Mutating a nanobody against a Conexibacter woesei anti-sigma-factor antagonist

The starting design was a 125-residue nanobody (VHH) modelled against the anti-sigma-factor antagonist from Conexibacter woesei. Every structure here, and every gain, loss or tie, was computed rather than measured. Numbering runs sequentially along each chain and follows no antibody scheme.

Target: MRADHGYHLFSADVRLGTGGHVVTLAGELDLAGVTALDTCIARLSPRADELVLDFGELRFIDANGLHAIASAAGRVAAGGGSLTISSPRPACRRLLDLVGFDRIVAVRP

Starting design: EVQLQASGGGFVQPGGSLRLSCAASGYTISPLIMGWFRQAPGKEREFVSAIIDVVRVATYYADSVKGRFTISRDNSKNTVYLQMNSLRAEDTATYYCAPIPKFDLDTGGFRVSYWGQGTQVTVSS

In silico complex, binder last:
Amino acid sequence: MRADHGYHLFSADVRLGTGGHVVTLAGELDLAGVTALDTCIARLSPRADELVLDFGELRFIDANGLHAIASAAGRVAAGGGSLTISSPRPACRRLLDLVGFDRIVAVRP
Amino acid sequence: EVQLQASGGGFVQPGGSLRLSCAASGYTISPLIMGWFRQAPGKEREFVSAIIDVVRVATYYADSVKGRFTISRDNSKNTVYLQMNSLRAEDTATYYCAPIPKFDLDTGGFRVSYWGQGTQVTVSS
């Protein structure tokens, strides 16, 4: 049974961290969540030099989710800001490397 | 959900070649993460090859097919191919293409939700 519980529902929750806005991603990032992610980043990027996406609670991602993050990084950079991924677990970090994120997004623990 | 249709199977002698096609229906192939899988009678489905085209193109192969099989995509046709050369009897299986679905960011595994129809490859003298 695929549980359509909150555990699998995508969320993007904004908080203020030490260095600016942090968006905590949770659940499953797929096509259904891309609009919410894009909207969140668009609201925040003009107001911040650095925008951090915290991957620590993200459980699943598909190709649409990966592409949305790569595209958002490009748009943020075009506006003069930067997008950083934080807290990827080891398997997530390996996936980010495989798909080529190392050249477009800063990744930190 | 994305539906992918595999085709191009057939009968071939050992050492022969076949090219399988995987066409998406109702799906654009950018971005693309998809794989070929196969299942021989009485065996579990196994990974064969994958193509990842999200930021840059990367390809991957199971050790058993490396050097003999080549995965590629046709930018104009919404289609991924598996070129299979130097075929052996142990390559006999039903071959499936599927989008590589959600990656489990804790374990590094993935879930395939729908397999679609496969295409039969039979390698026999």
């Amino acid at each position: 049974m695929r549980a359509d519980h909150g555990y699998h529902l995508f969320s993007a929750d904004v908080r203020l961290g030490t260095g600016g806005h942090v968006v905590t991603l949770a659940g499953e990032l797929d096509l259904a969540g891309v609009t919410a992610l894009d909207t969140c980043i668009a609201r925040l990027s003009p107001r911040a030099d650095e925008l951090v996406l915290d991957f620590g609670e993200l459980r699943f991602i598909d190709a649409n989710g990966l592409h949305a993050i790569a595209s958002a990084a490009g748009r943020v950079a075009a506006g003069g800001g930067s997008l950083t991924i934080s807290s990827p677990r080891p398997a997530c970090r390996r996936l980010l490397d495989l798909v080529g994120f190392d050249r477009i997004v800063a990744v930190r623990p | 959900e994305v539906q992918l249709q595999a085709s191009g199977g057939g009968f071939v002698q050992p050492g022969g070649s076949l090219r399988l096609s995987c066409a998406a229906s109702g799906y654009t192939i950018s971005p693309l993460i998809m794989g070929w899988f196969r299942q021989a009678p009485g065996k579990e489905r196994e990974f064969v090859s994958a193509i990842i085209d999200v930021v840059r193109v990367a390809t991957y192969y199971a050790d058993s097919v490396k050097g003999r099989f080549t995965i590629s995509r046709d930018n104009s046709k919404n289609t991924v191919y598996l070129q299979m050369n130097s075929l052996r009897a142990e390559d006999t299986a039903t071959y499936y293409c599927a989008p590589i679905p959600k990656f489990d960011l804790d374990t590094g595994g993935f879930r395939v939700s729908y397999w679609g129809q496969g295409t039969q490859v039979t390698v026999s003298s």

In the binder's CDR1, P31 and I33 rested on target A63, with P31 also against H67. CDR2 residues I52, V54 and V55 covered target L66, H67, V99, G100, F101 and I104, and framework Y60 met target L98. CDR3 residues F103 and L105 made backbone hydrogen bonds to target I61 and R59. Salt bridges joined binder K102 to target E28 and D30, binder R111 to E28, and binder D106 to R89. Each trial mutated the best design so far, called the incumbent.

Trial 1 was L105F. Besides its backbone bond, the binder's leucine nestled among target L58, R59, F60, I61 and C92. Set against the incumbent, L105F was predicted to be far worse. The variant had no reliable placement on the target. A rigid aromatic ring may have fitted poorly in the space the leucine filled.

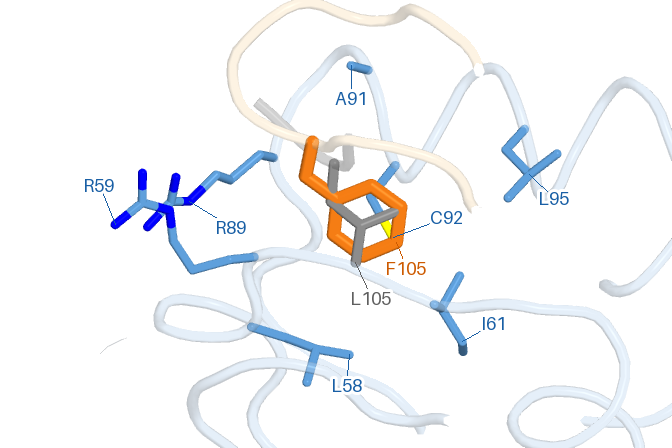
L105F near target L58, R59, I61 and C92, with the old side chain gray, the new one orange and target residues blue. Dashes in these pictures mark polar contacts in a single prediction; the text follows the consensus of the predictions, so the two can differ.

Trial 2 was R111P, replacing an arginine that paired with target E28 and lay against F60. On this prediction, binding would be about the same, so the incumbent stayed. Proline made no lasting contact, and binder K102 lost target D30 while picking up D62. The arginine's salt bridge was apparently dispensable in this pose.

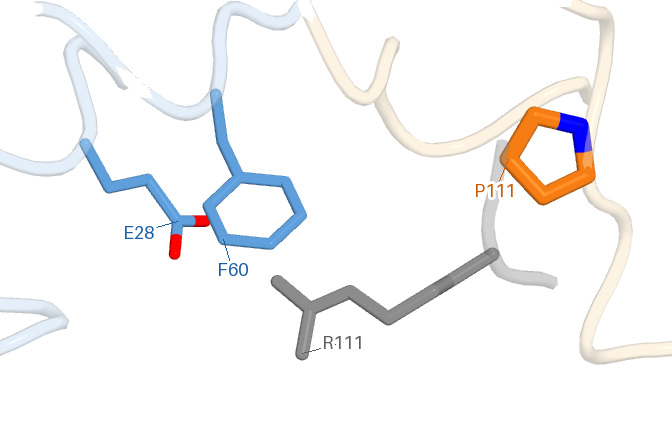
R111P with target E28 and F60.

Trial 3 was L105I, again changing the leucine beside target L58 through I61 and C92. For this variant, predicted binding deteriorated sharply, and no dependable pose emerged. Isoleucine matches leucine in size and hydrophobicity but branches nearer the backbone, suggesting that the site was sensitive to shape.

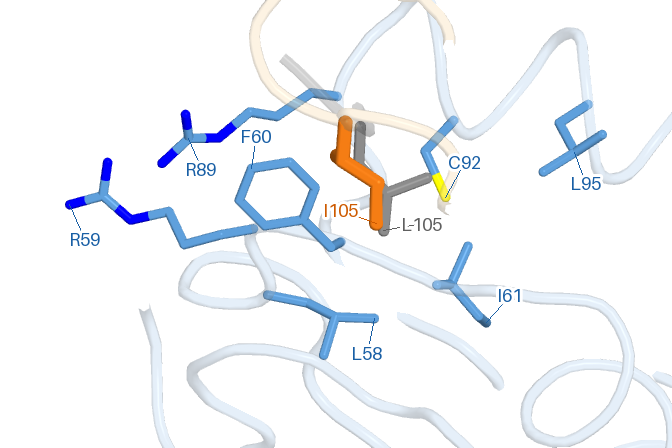
L105I with target L58, R59, F60, I61 and C92.

Trial 4 was K102N. The binder's lysine bridged target E28 and D30 and touched F60. Against the incumbent, the computed result was far worse, and the complex could not be modelled with confidence. Short, neutral asparagine probably could neither reach nor balance the acidic pair.

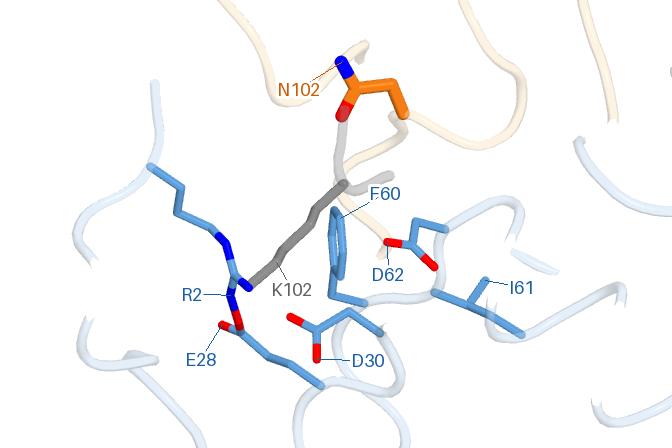
K102N with target E28, D30, F60 and D62.

Trial 5 was P101N, at a CDR3 proline that only grazed target I61 and D62. The prediction was stronger binding, and the variant became the incumbent. Asparagine itself only brushed I61, D62 and A63. Elsewhere, binder P31 gained a backbone hydrogen bond to target H67, I52 reached L98, and R56 met target R103. Binder R111 let go of E28 and F60, while K102 lay less closely against D30. Removing proline's backbone restraint may have let the loops settle differently.

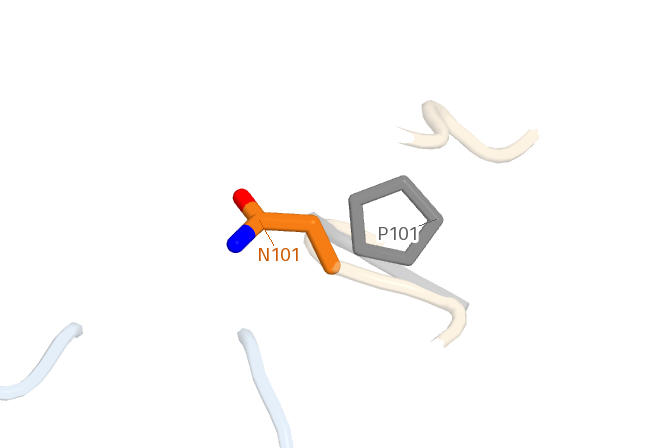
P101N, with no target residue near enough to draw.

Trial 6 was N101R, replacing the new asparagine at the fringe of target I61, D62 and A63. For this variant, predicted binding declined, and asparagine stayed. Arginine only skimmed D62 and A63, binder P31 lost its bond to H67, and binder F103 stopped leaning on I61. Simply removing proline was evidently not enough, and the longer side chain may have disturbed its neighbours.

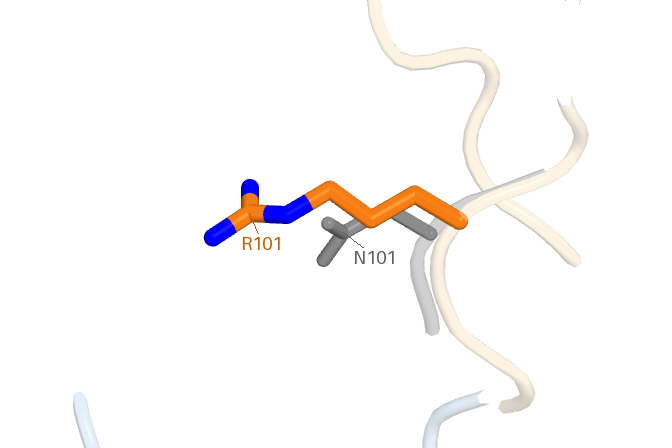
N101R, with no target residue within drawing range.

Trial 7 combined K102H, L105V and D106W. The lysine paired with target E28 and D30, the leucine occupied the site by I61 and C92, and the aspartate paired with R89. Compared with the incumbent, the set was predicted to be worse. Histidine kept only F60, valine retained the leucine's contacts apart from F60, and tryptophan lay against R59 and R89 without a salt bridge. Binder R56 traded target R103 for a bond to the D97 backbone. Losing the charge at binder position 102 was a plausible cause, though no mutation was isolated.

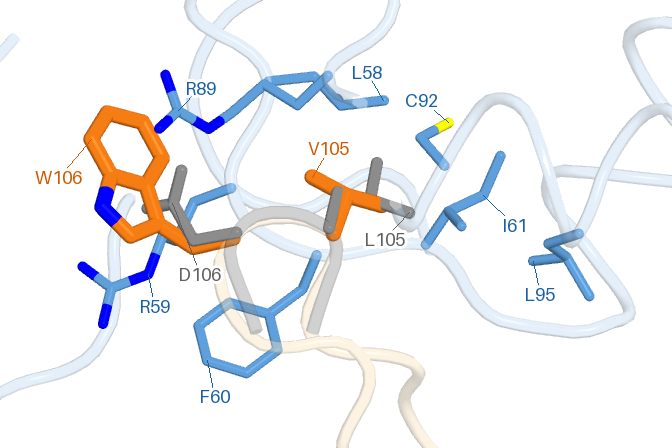
L105V and D106W with target R59, F60, I61, R89 and C92.

Trial 8 was D106E, lengthening the binder acid that paired with target R89. On this prediction, binding would be essentially no different, and aspartate was kept. Glutamate lost the salt bridge and only brushed R59, R89 and A91, while binder F103 gained target L66. Either the bridge contributed little or the new contact offset its loss.

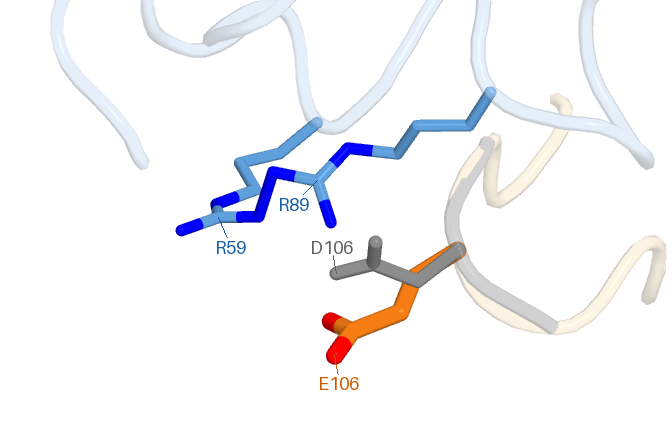
D106E with target R59 and R89.

Trial 9 was D104R, reversing the charge of a binder residue that rested on target F60. The variant's modelled binding weakened. Arginine still lay on F60 and binder F103 gained L66, but the P31 bond to target H67 and the D106 bridge to R89 disappeared. A positive charge near target R59 may have unsettled the loop.

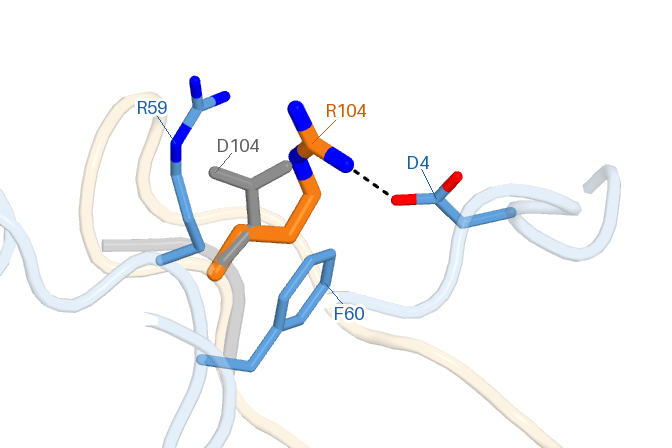
D104R with target D4, R59 and F60.

Trial 10 combined I52L, R56L and D106G. Binder I52 touched target L98 and V99, R56 lay against the like-charged target R103, and D106 paired with R89. Relative to the incumbent, the prediction was far worse. L52 kept only L98, L56 still touched R103, and glycine gave up the salt bridge. Binder P31 also lost its bond to H67, and V54 lost contact with that histidine. Any relief of charge repulsion seemed outweighed by these losses, which could not be assigned to one mutation.

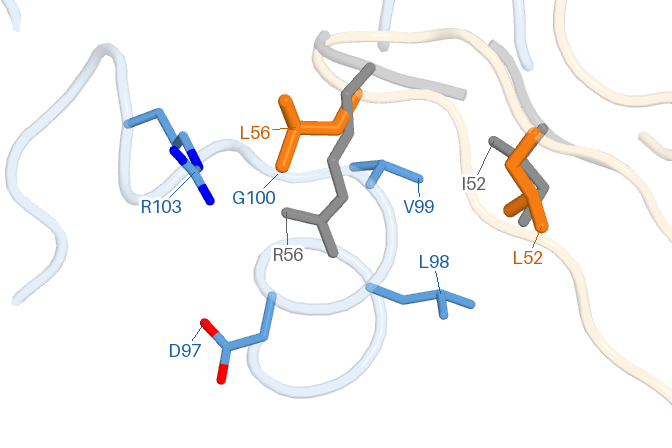
R56L and I52L with target D97, L98, V99 and R103.

Trial 11 combined I52Y, V55A and L105Y. Binder I52 met target L98 and V99, V55 covered V99 through F101 and I104, and L105 sat by I61 and C92. The prediction was much weaker binding, with no trustworthy pose. Tyrosine may have crowded either site, and alanine would cover less hydrophobic surface, but the effects could not be separated.

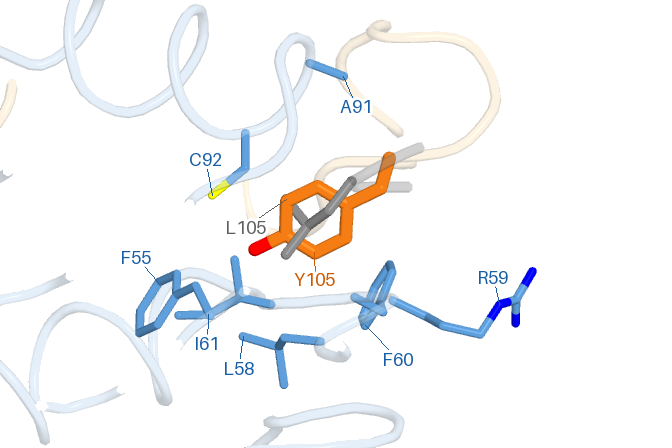
L105Y with target L58, R59, F60, I61 and C92.

Trial 12 was R56W, changing only the binder arginine beside target R103. For this variant, predicted binding fell. Tryptophan touched target G100 and R103, and binder L32 reached A63. However, binder V54 lost target F101, V55 lost V99, and P31 lost its bond to H67. The bulky ring probably displaced the neighbouring valines, costing more than removing the like charge gained.

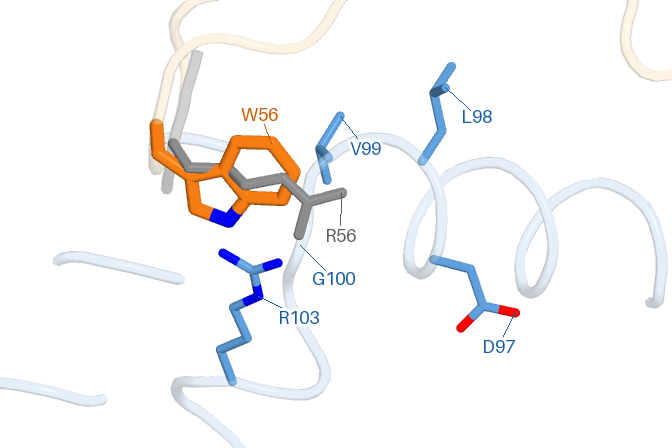
R56W with target V99, G100 and R103.

Trial 13 was G108S, at a CDR3 glycine in only glancing contact with target A91. Against the incumbent, it was computed to be far worse, and no convincing complex formed. The contacts did not explain this, although the loop may have needed a backbone conformation that glycine adopts more easily.

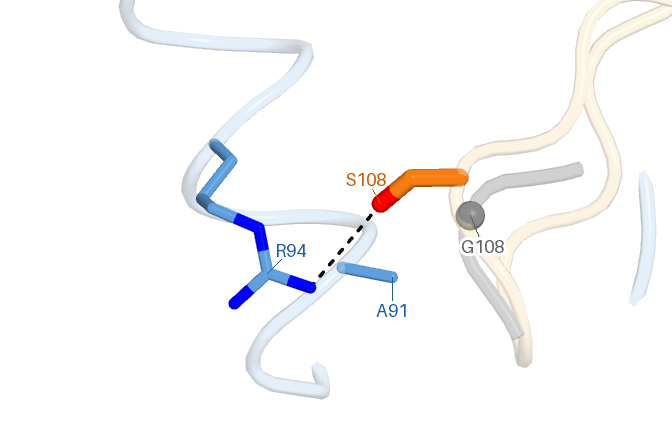
G108S with target A91 and R94.

Trial 14 combined D53N, K102R and L105F. Binder D53 grazed target H67, K102 bridged E28 and D30, and L105 still sat by I61 and C92. On this prediction, binding would be stronger, and all three mutations passed into the incumbent.

The pose shifted. N53 made a backbone hydrogen bond to H67, R102 kept both salt bridges and pressed against D30 and F60, and F105 left the leucine's site for target L98. Binder I33 gained D62 and N64, while I52 lost L98, V54 lost H67, and P31 exchanged its bond to H67 for side-by-side contact. L105F alone had fared very poorly in trial 1, so the ring probably depended on the changed background and pose. No single mutation could be credited.

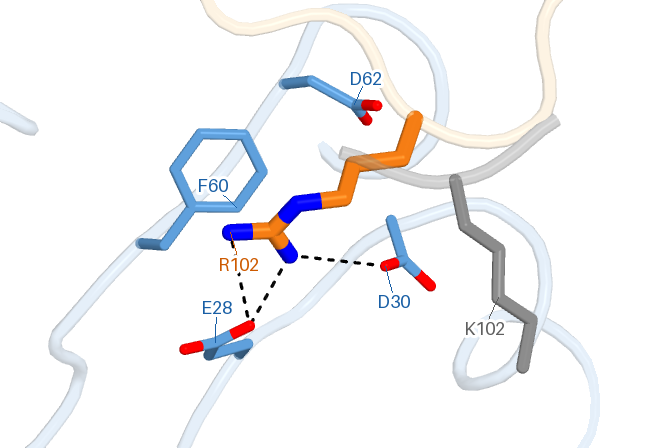
K102R with target E28, D30, F60 and D62, the earlier binder overlaid on the variant's pose.

Trial 15 was S30G, at a CDR1 serine that only brushed target H67. For this variant, predicted binding improved, and it became the incumbent. Glycine's contact with H67 was just as faint, leaving the gain unexplained. Extra backbone freedom beside binder P31 was one possibility.

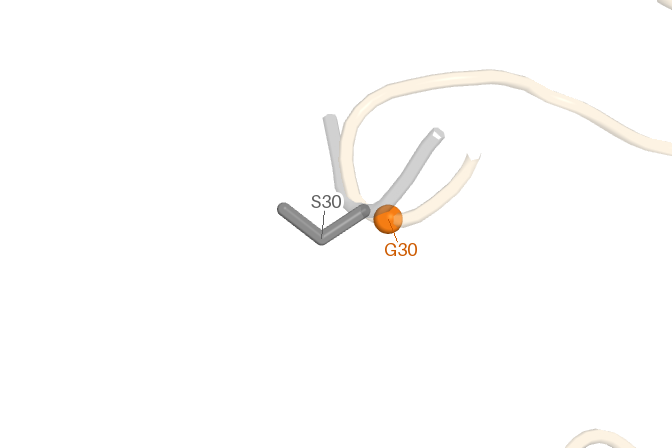
S30G, with no target residue close enough to show.

Trial 16 combined P31A, I52V and V55L. In the incumbent, binder P31 lay against target H67 and again made a backbone bond to it, I52 touched A63, and V55 covered target G100, F101, R103 and I104. By comparison, the variant was predicted to be far worse, and its placement was unreliable. Trimming two side chains while enlarging another may have spoiled the fit against the target's helices.

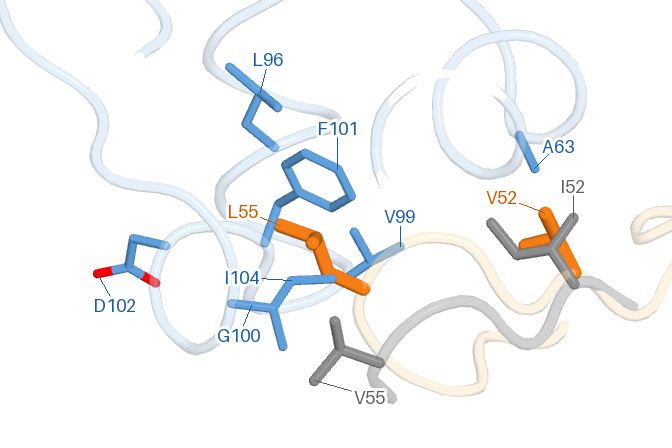
V55L and I52V with target A63, V99, F101 and I104, the variant overlaid on the earlier design's pose.

The best design overall came from trial 15 and carried S30G, D53N, P101N, K102R and L105F. It had a confidently modelled interface and was predicted to bind far better than the start.

Final design: EVQLQASGGGFVQPGGSLRLSCAASGYTIGPLIMGWFRQAPGKEREFVSAIINVVRVATYYADSVKGRFTISRDNSKNTVYLQMNSLRAEDTATYYCAPINRFDFDTGGFRVSYWGQGTQVTVSS

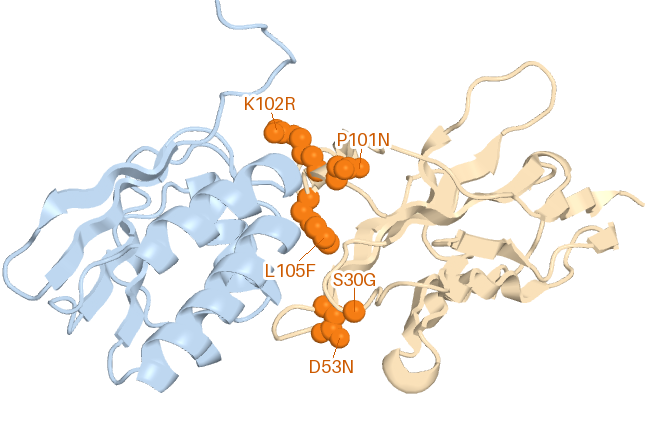
The final complex, with the target pale blue, the binder pale orange and side chains differing from the start as orange spheres.

For this target, the predictions favored a long, positive side chain at binder position 102, facing the acidic E28 and D30 and resting on F60. They also favored compact hydrophobic residues: binder I33 and I52 on target A63, V54 on L66, V99 and F101, and V55 reaching I104. In the final pose, binder F105 covered target L95 and L98, although the original pose had preferred leucine at that binder position.

Hydrogen bonds involving backbone atoms completed the interface. Binder P31 and N53 bonded to target H67, binder I100 and N101 to N64, N101 also to L31, binder F103 to D62, and R56 to the backbone of D97 through V99. Binder D106 and R111 ended up paired with target R94 and D30, though their earlier salt bridges had seemed expendable.

The predictions favored glycine over serine at binder positions 30 and 108, and asparagine over proline or arginine at 101. They argued against losing the charge at 102, placing tryptophan at 56 or arginine at 104, and substituting 105 alone in the original pose. Combined mutations that reshaped the hydrophobic CDR2 contacts also fared poorly.